# Mutating an antibody Fv against an ArsR-family regulator

Our target is a bacterial DNA-binding transcriptional regulator of the ArsR family.

Target sequence: MELLEYHAKALKELGHPARLAVYKRLSKAGYQGLPVGSLQKELGIPGSTLSHHLSALMAAGLVKQQRDGRTLFCIAQYDRFDALVAYLQDQCCADEQ

Starting heavy chain (HC) and light chain (LC), each numbered sequentially: VH: QVQLQESGPGLVKPSETLSLTCTVSGFSYKHYNDHWVRQAPGKGLEWLGVIDYRGTAYYNTPFTSRLTISVDTSKNQFSLKLSSVTAADTAVYYCARTYGNYFAHWGQGTLVTVSS VL: EIVLTQSPDFQSVTPKEKVTITCRASQSVFEQLHWYQQKPDQSPKLLIKHASLLASGIPSRFSGSGSGTDFTLTINSLEAEDAATYYCQQDLMIEPTFGQGTKLEIK

The predicted pose of the binder on its target:
């Protein structure tokens, strides 16, 4: 019920081309993630715009951050994504029993 | 359904190494994170560290010099070693699993007492 | 580090009345805050996920609300079995943190 809204939020935020590109780049980086500055440079997104997109992804649980000294790393959350996929697949074709 | 069960000695002498194993059974998503959380008698929950299925670990800062968390995927187990223990390490130790958010599964907990 | 401060630390409560427990985060955690119930001699049990989503098998008298820094757990009609310690927990950062706990006792 409210689980629907949780997963709908992830789909909403991923449905924006810039946020999808951010998520995909972080997914490629793996568990080490990327510094915010590297992500900004690689994607060519203005700093304030990237900050807005990261906040949206974090609010949806798709990205988390970790500080290592002066560097803030962004890390894609694969288990959050897997839960979304599993939710979409749940009860697929159940009425065909 | 995932189930977690802690095992190991209930009594450890000061200055020695506390060693626990958590055995995980049941179906699980492949992108899981396995944690150790402890609770001193009458106190709150204290997160110790996490290890992912690939063996990458993160430790709570006060424990970085004494704590090792490892995984044995062939046995569906992960382990805790806490060196140089004192009475302050007396606690109930829980293993727990997340899928990147809330603690979805908890073991029953095992009391470890540090005493001579 | 994100510090979670719960209020109150302890509360004596009367059955069938409404109980409210708060959790304040030192910075915004959006809706990435979860609640656990721990009865004596038991492991913690997930109660509320993502600020407001009821976990499976949890009675509807439990509810959660809030976002950002201020969160509330509500028990709308307290039952004797709800005497327990309640913890909030954030998962915005890789390192999770817990509130200090709120112990509810029956008057």
């Amino acid at each position: 019920m409210e689980l629907l809204e949780y997963h709908a939020k992830a789909l909403k935020e991923l449905g924006h081309p810039a946020r999808l590109a951010v998520y995909k780049r972080l997914s490629k980086a793996g568990y080490q993630g990327l510094p915010v500055g590297s992500l900004q440079k690689e994607l060519g997104i203005p700093g304030s715009t990237l900050s807005h997109h990261l906040s949206a992804l974090m609010a949806a649980g798709l990205v988390k951050q970790q500080r290592d000294g002066r560097t803030l790393f962004c890390i894609a959350q694969y288990d959050r994504f897997d839960a979304l996929v599993a939710y979409l697949q749940d009860q697929c074709c159940a009425d065909e029993q | 359904q995932v189930q977690l069960q802690e095992s190991g000695p209930g009594l450890v002498k000061p200055s020695e190494t506390l060693s626990l194993t958590c055995t995980v059974s049941g179906f699980s998503y492949k992108h899981y994170n396995d944690h150790w959380v402890r609770q001193a008698p009458g106190k709150g929950l204290e997160w110790l560290g996490v290890i992912d299925y690939r063996g990458t670990a993160y430790y709570n800062t006060p424990f970085t010099s004494r704590l090792t968390i490892s995984v044995d995927t062939s046995k569906n187990q992960f382990s805790l070693k806490l060196s140089s223990v004192t009475a302050a390490d007396t606690a109930v130790y829980y293993c727990a699993r997340t899928y990147g958010n809330y603690f979805a599964h908890w073991g029953q907990g095992t009391l470890v007492t540090v005493s001579s | 580090e994100i510090v979670l401060t719960q209020s109150p630390d302890f509360q004596s409560v009367t059955p069938k009345e409404k109980v409210t427990i708060t959790c304040r985060a030192s910075q915004s955690v959006f809706e990435q805050l979860h609640w656990y119930q721990q009865k004596p001699d038991q492991s913690p049990k997930l109660l509320i996920k993502h600020a407001s989503l009821l976990a499976s098998g949890i009675p509807s008298r439990f509810s959660g609300s809030g976002s950002g820094t201020d969160f509330t757990l509500t028990i709308n009609s307290l039952e004797a079995e709800d005497a327990a310690t309640y913890y909030c927990q954030q998962d915005l950062m890789i390192e999770p943190t817990f509130g200090q706990g709120t112990k509810l006792e029956i008057k």

All structures and binding effects here are computed rather than measured, so they may be mistaken.

## Step 1: LC F30Y

With LC F30Y, predicted binding comes out weaker than for the template, our best design so far. The phenylalanine rests against the target's helical S55 and A59. The variant can't be placed reliably, but I suspect the added hydroxyl is awkward to bury there.

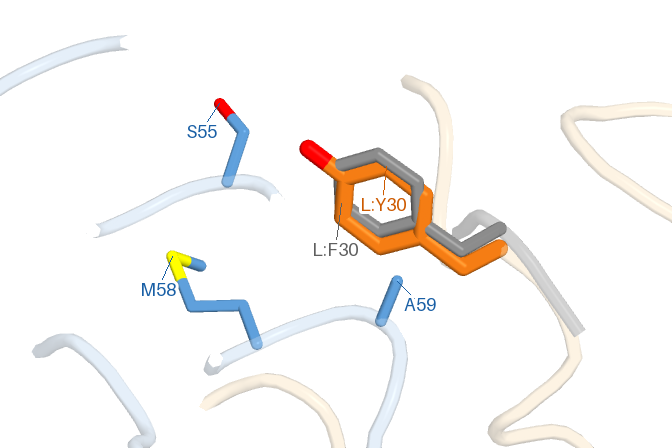
LC F30Y beside target S55, M58 and A59, with the old side chain gray, the new one orange and target residues blue. These views use one predicted model apiece and draw its polar contacts as dashes; the discussion ignores those that don't recur across predictions.

## Step 2: HC N101M and LC L92I

The short version for HC N101M with LC L92I: likely worse binding. HC N101 hydrogen-bonds to target Y6, and LC L92 touches target M58. Methionine lacks the amide and isoleucine branches closer to the backbone. Either could hurt, and the new pose is uncertain.

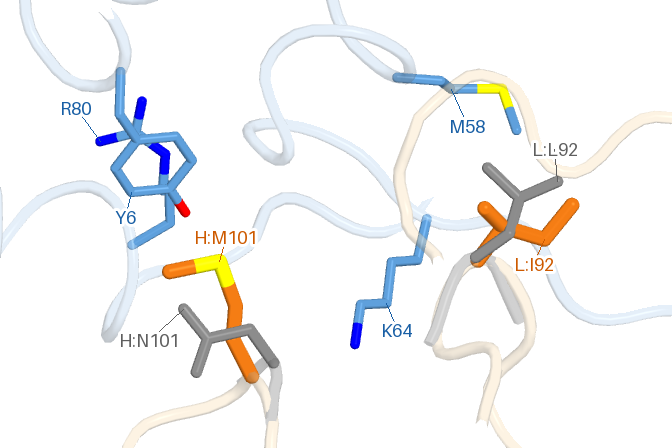
HC N101M and LC L92I, overlaid on the template's pose, near target Y6, M58, K64 and R80.

## Step 3: LC F30Q and LC H50L

With LC F30Q and LC H50L, the antibody is expected to bind less tightly. We lack a dependable pose, but two rings are gone: the phenylalanine against target S55 and A59, and the histidine that touches and hydrogen-bonds to target Y6.

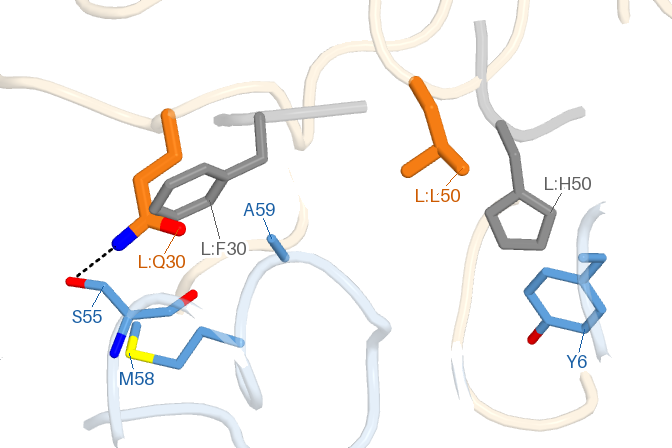
LC F30Q and LC H50L with target Y6, S55, M58 and A59.

## Step 4: LC M93W

I'd call LC M93W a predicted loser for binding. The flexible methionine lies against Q65 on a target strand. A rigid indole may be too bulky there, though its position is unresolved.

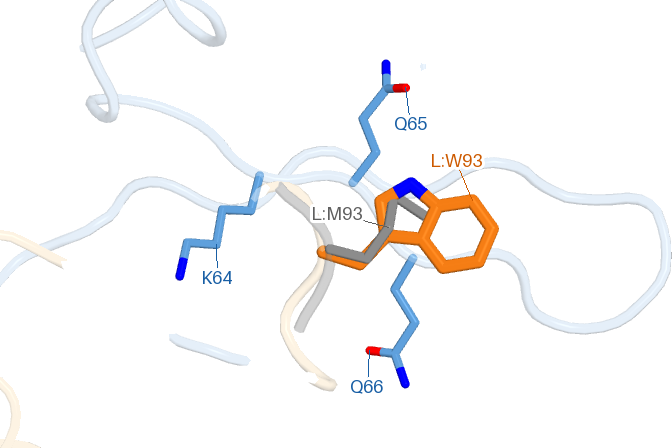
LC M93W alongside target K64, Q65 and Q66.

## Step 5: HC R54Y and LC Q32S

Carrying HC R54Y and LC Q32S, the antibody is predicted to bind far more weakly than the template. HC R54 leans on target Y31, while LC Q32 hydrogen-bonds to the target backbone at M58 and A59. One mutation removes charge and the other reach, but the new contacts are unknown.

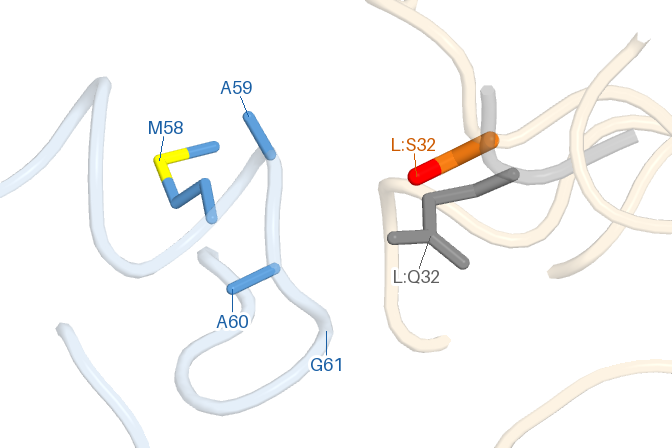
LC Q32S facing target M58, A59, A60 and G61.

## Step 6: LC Q32F

Flagging LC Q32F: computed to be looser than the template. Phenylalanine cannot reproduce glutamine's hydrogen bonds to the target backbone. Without a trustworthy pose, my guess is that the ring also crowds this helix end.

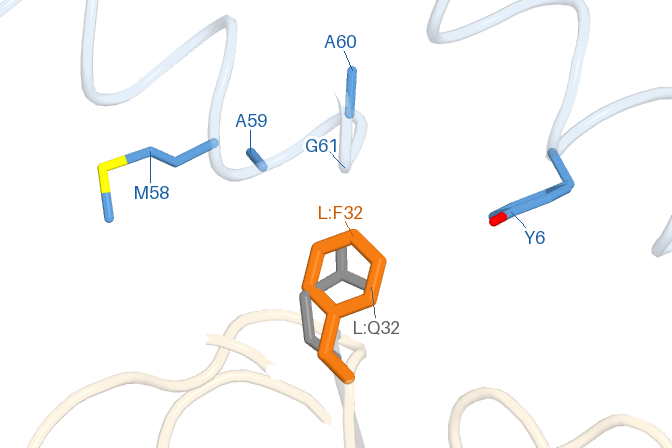
LC Q32F near target Y6, M58 and A59.

## Step 7: HC G100N and HC N101G

With HC G100N and HC N101G, modelled binding comes out stronger, and the pair enters the template. HC position 100 keeps its backbone hydrogen bond to target D79 but loses the one to K64. HC position 101 gives up its bond to target Y6. Those losses don't explain the gain; perhaps moving the glycine relaxes CDR-H3.

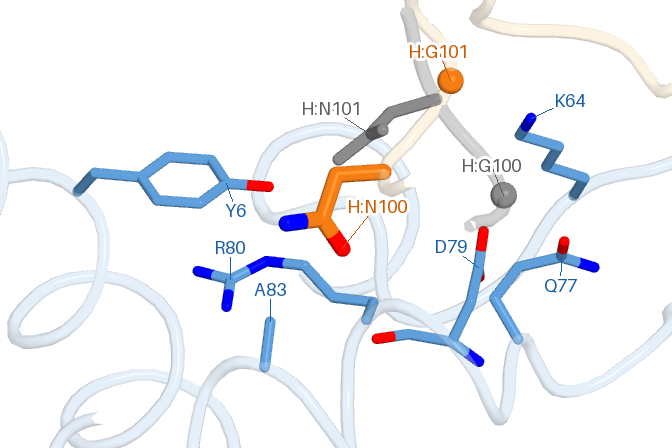
HC G100N and HC N101G among target Y6, K64, D79 and R80.

## Step 8: HC H31R

The short version for HC H31R: better predicted binding, so we keep it. Like histidine, arginine touches target Y78, but the hydrogen bond to target D82 becomes a salt bridge. A long, reliably positive side chain plausibly suits this acidic helix. HC N33 and D52 also gain hydrogen bonds to target Y78.

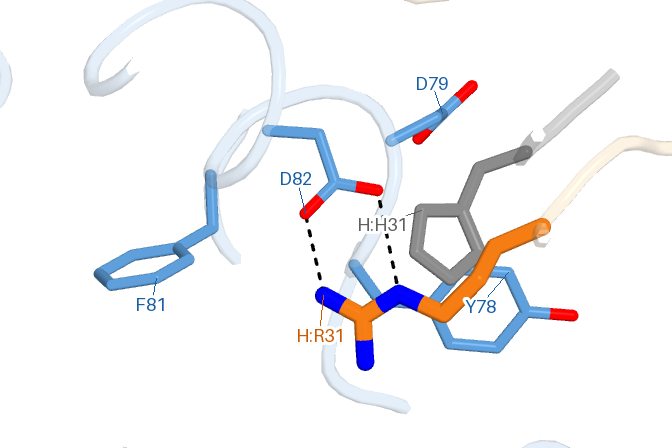
HC H31R beside target Y78, D79 and D82.

## Step 9: HC N33L and HC F103D

With HC N33L and HC F103D, the antibody is expected to bind more tightly, and both carry forward. Leucine drops asparagine's hydrogen bond to target Y78 but stays against target Y31, whose ring may prefer a nonpolar neighbor. HC position 103 makes no lasting target contact either way.

Nearby, HC G101 gains a backbone bond to target D79 as HC N100 loses its own, suggesting that CDR-H3 resettles. We can't credit either mutation alone.

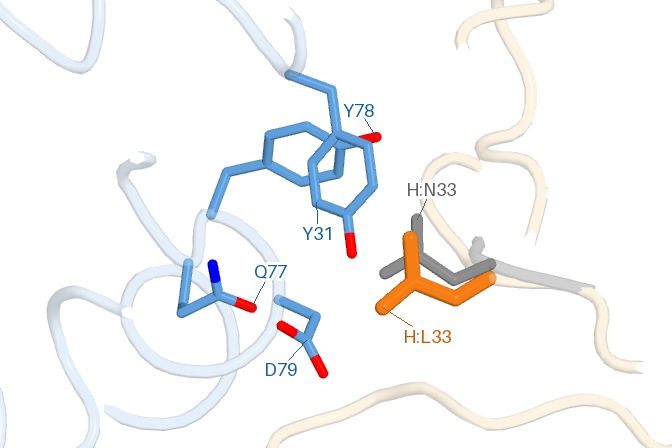
HC N33L with target Y31, Y78 and D79.

## Step 10: HC G101E

I'd call HC G101E neutral for predicted binding, so glycine stays. Glutamate hydrogen-bonds to target Y6 and forms a salt bridge with target R80, but the backbone bond to target D79 disappears. That loss, plus stripping water from a charge, may cancel the gains.

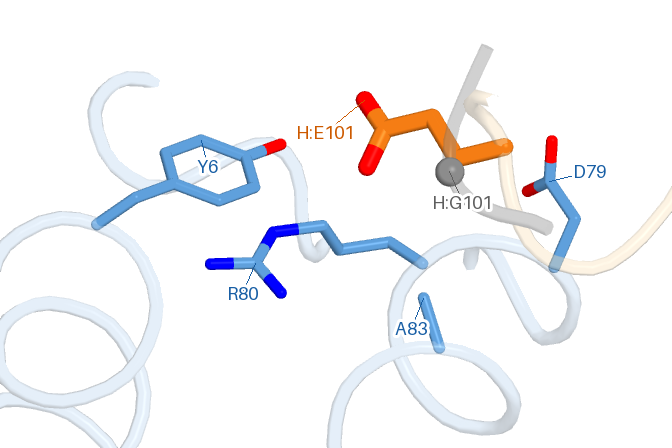
HC G101E among target Y6, D79 and R80.

## Step 11: HC Y99N and HC G101Y

Carrying HC Y99N and HC G101Y, the antibody is modelled as a far weaker binder than the template. HC position 99 loses only a glancing contact. The new tyrosine meets target L3 and Y6 instead of bonding to D79, while HC L33 and D52 let go of target Y31. That suggests a wider shift in the heavy chain's fit.

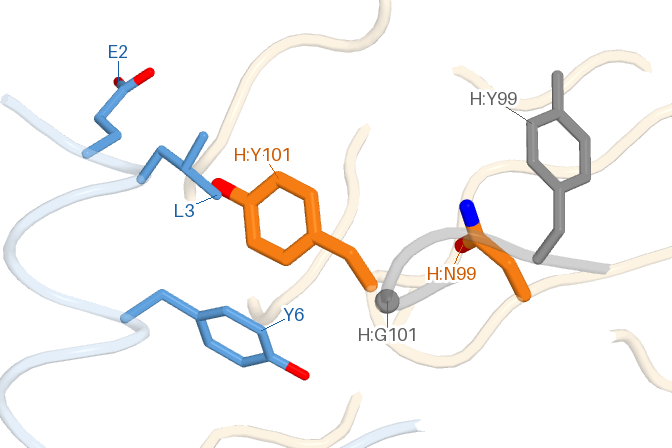
HC G101Y and HC Y99N with target E2, L3 and Y6, the old binder overlaid on the new pose.

## Step 12: HC T56V and LC S52R

Flagging HC T56V with LC S52R: predicted to be indistinguishable from the template, which stands. Valine, shaped like threonine, keeps the contacts with target Y31 and Q32. Arginine trades serine's hydrogen bond to target M1 for contact with E2, and LC E31 loses its salt bridge to target K9.

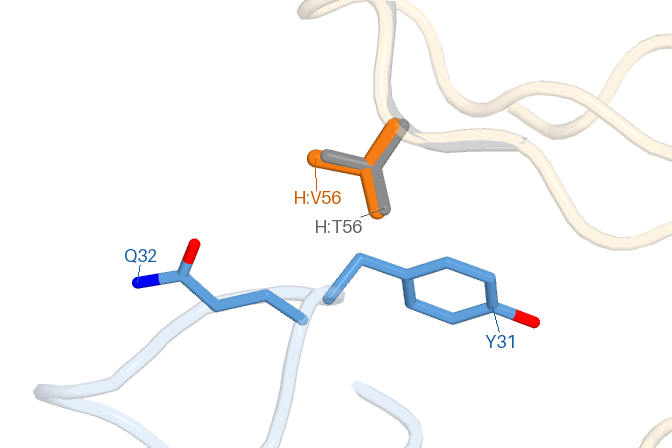
HC T56V beside target Y31 and Q32.

## Step 13: HC Y99F and LC Q32S

With HC Y99F and LC Q32S, computed binding comes out about equal, and neither is kept. Either ring merely grazes target D79. Serine loses glutamine's bond to the backbone of target A59, apparently cheaply. That casts suspicion on HC R54Y in step 5, although the template has since changed.

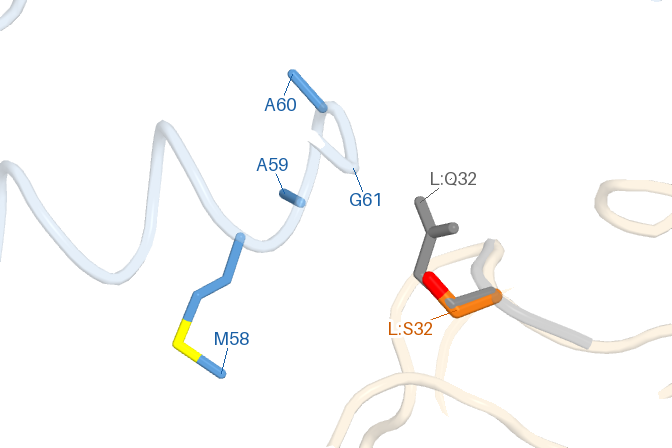
LC Q32S near target M58 through G61.

## Step 14: LC F30V and LC D91K

The short version for LC F30V with LC D91K: worse expected binding. Valine still touches target A59. Lysine keeps the backbone hydrogen bond to target K64 but loses aspartate's packing and salt bridge. Repulsion between the lysines is my suspect, though the missing ring may contribute.

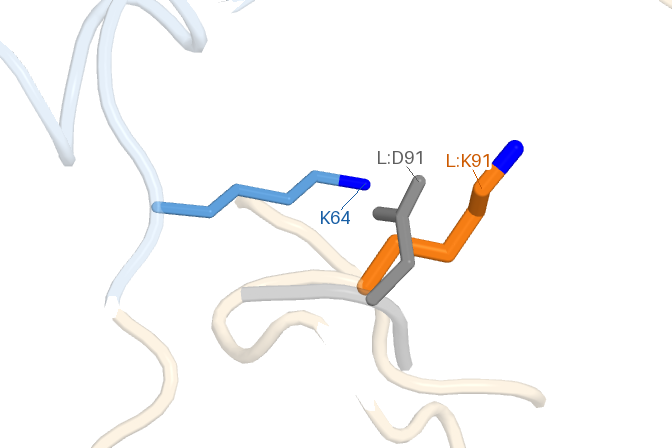
LC D91K with target K64.

## Step 15: HC L33F and LC I94T

With HC L33F and LC I94T, the antibody is expected to bind less tightly. Phenylalanine adds contacts with target Y78 and D79, while HC G101 loses its bond to that aspartate. Threonine hydrogen-bonds to target Q66 but gives up isoleucine's contacts with target Y31 and I75. Crowding or lost nonpolar packing could be responsible.

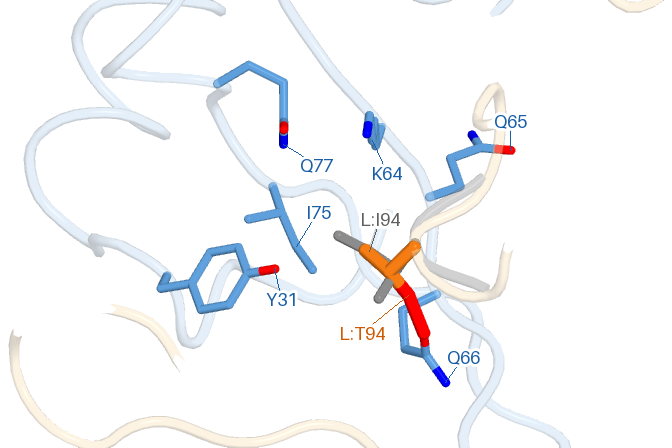
LC I94T among target Y31, K64, Q66 and I75.

## Step 16: HC R31F and LC I94Q

I'd call HC R31F with LC I94Q a big loser for predicted binding. Phenylalanine touches target D82 without arginine's salt bridge, and target Y78 loses its contacts with HC positions 31, 52 and 53. Glutamine hydrogen-bonds to target Q77 but no longer lies against target Y31, K64 or Q66. Both sites may share the blame.

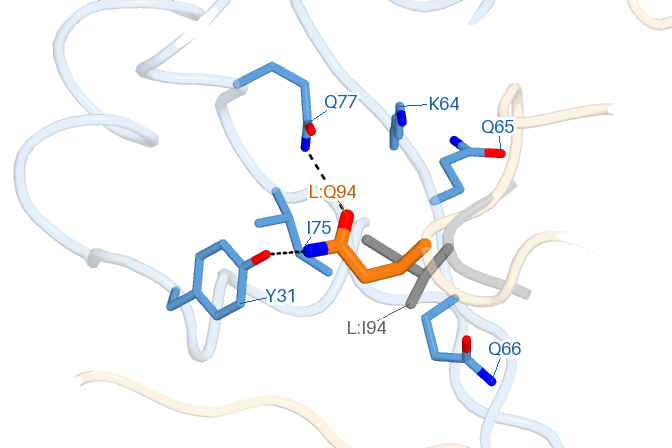
LC I94Q with target Y31, Q66, I75 and Q77.

## The design with HC H31R, N33L, G100N, N101G and F103D

Our best design is the template from step 9, with its LC unchanged. It is predicted to bind far better than the start, through a confidently modelled interface.

Final sequences: VH: QVQLQESGPGLVKPSETLSLTCTVSGFSYKRYLDHWVRQAPGKGLEWLGVIDYRGTAYYNTPFTSRLTISVDTSKNQFSLKLSSVTAADTAVYYCARTYNGYDAHWGQGTLVTVSS VL: EIVLTQSPDFQSVTPKEKVTITCRASQSVFEQLHWYQQKPDQSPKLLIKHASLLASGIPSRFSGSGSGTDFTLTINSLEAEDAATYYCQQDLMIEPTFGQGTKLEIK

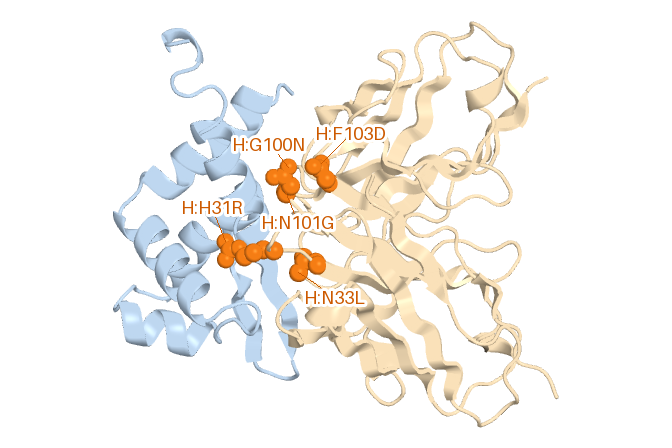
The final complex, target pale blue and binder pale orange, with side chains that differ from the start as orange spheres.

So what does this target want? On the HC, the predictions favor arginine at 31 against target D82, our only gain from a lone mutation. They also favor leucine at 33, which joins HC D52, Y53, T56 and Y58 around target Y31 and Y78. In CDR-H3, they favor N100, G101 and D103, with glutamate tolerated at 101, though those three and the leucine all arrive in paired mutations.

On the LC, the predictions favor keeping an acid at 91 for target K64, nonpolar I94 against target Y31 and I75, and flexible M93 against target Q65. They also favor retaining LC H50 for target Y6, and nonpolar LC F30 and L92 for target A59 and M58.

They caution against extra aromatic bulk at LC 30, 32 and 93. Less certainly, because the evidence comes from pairs, they disfavor tyrosine at HC 54 or 101, a positive charge at LC 91, and trading the packing at LC 94 for a hydrogen bond.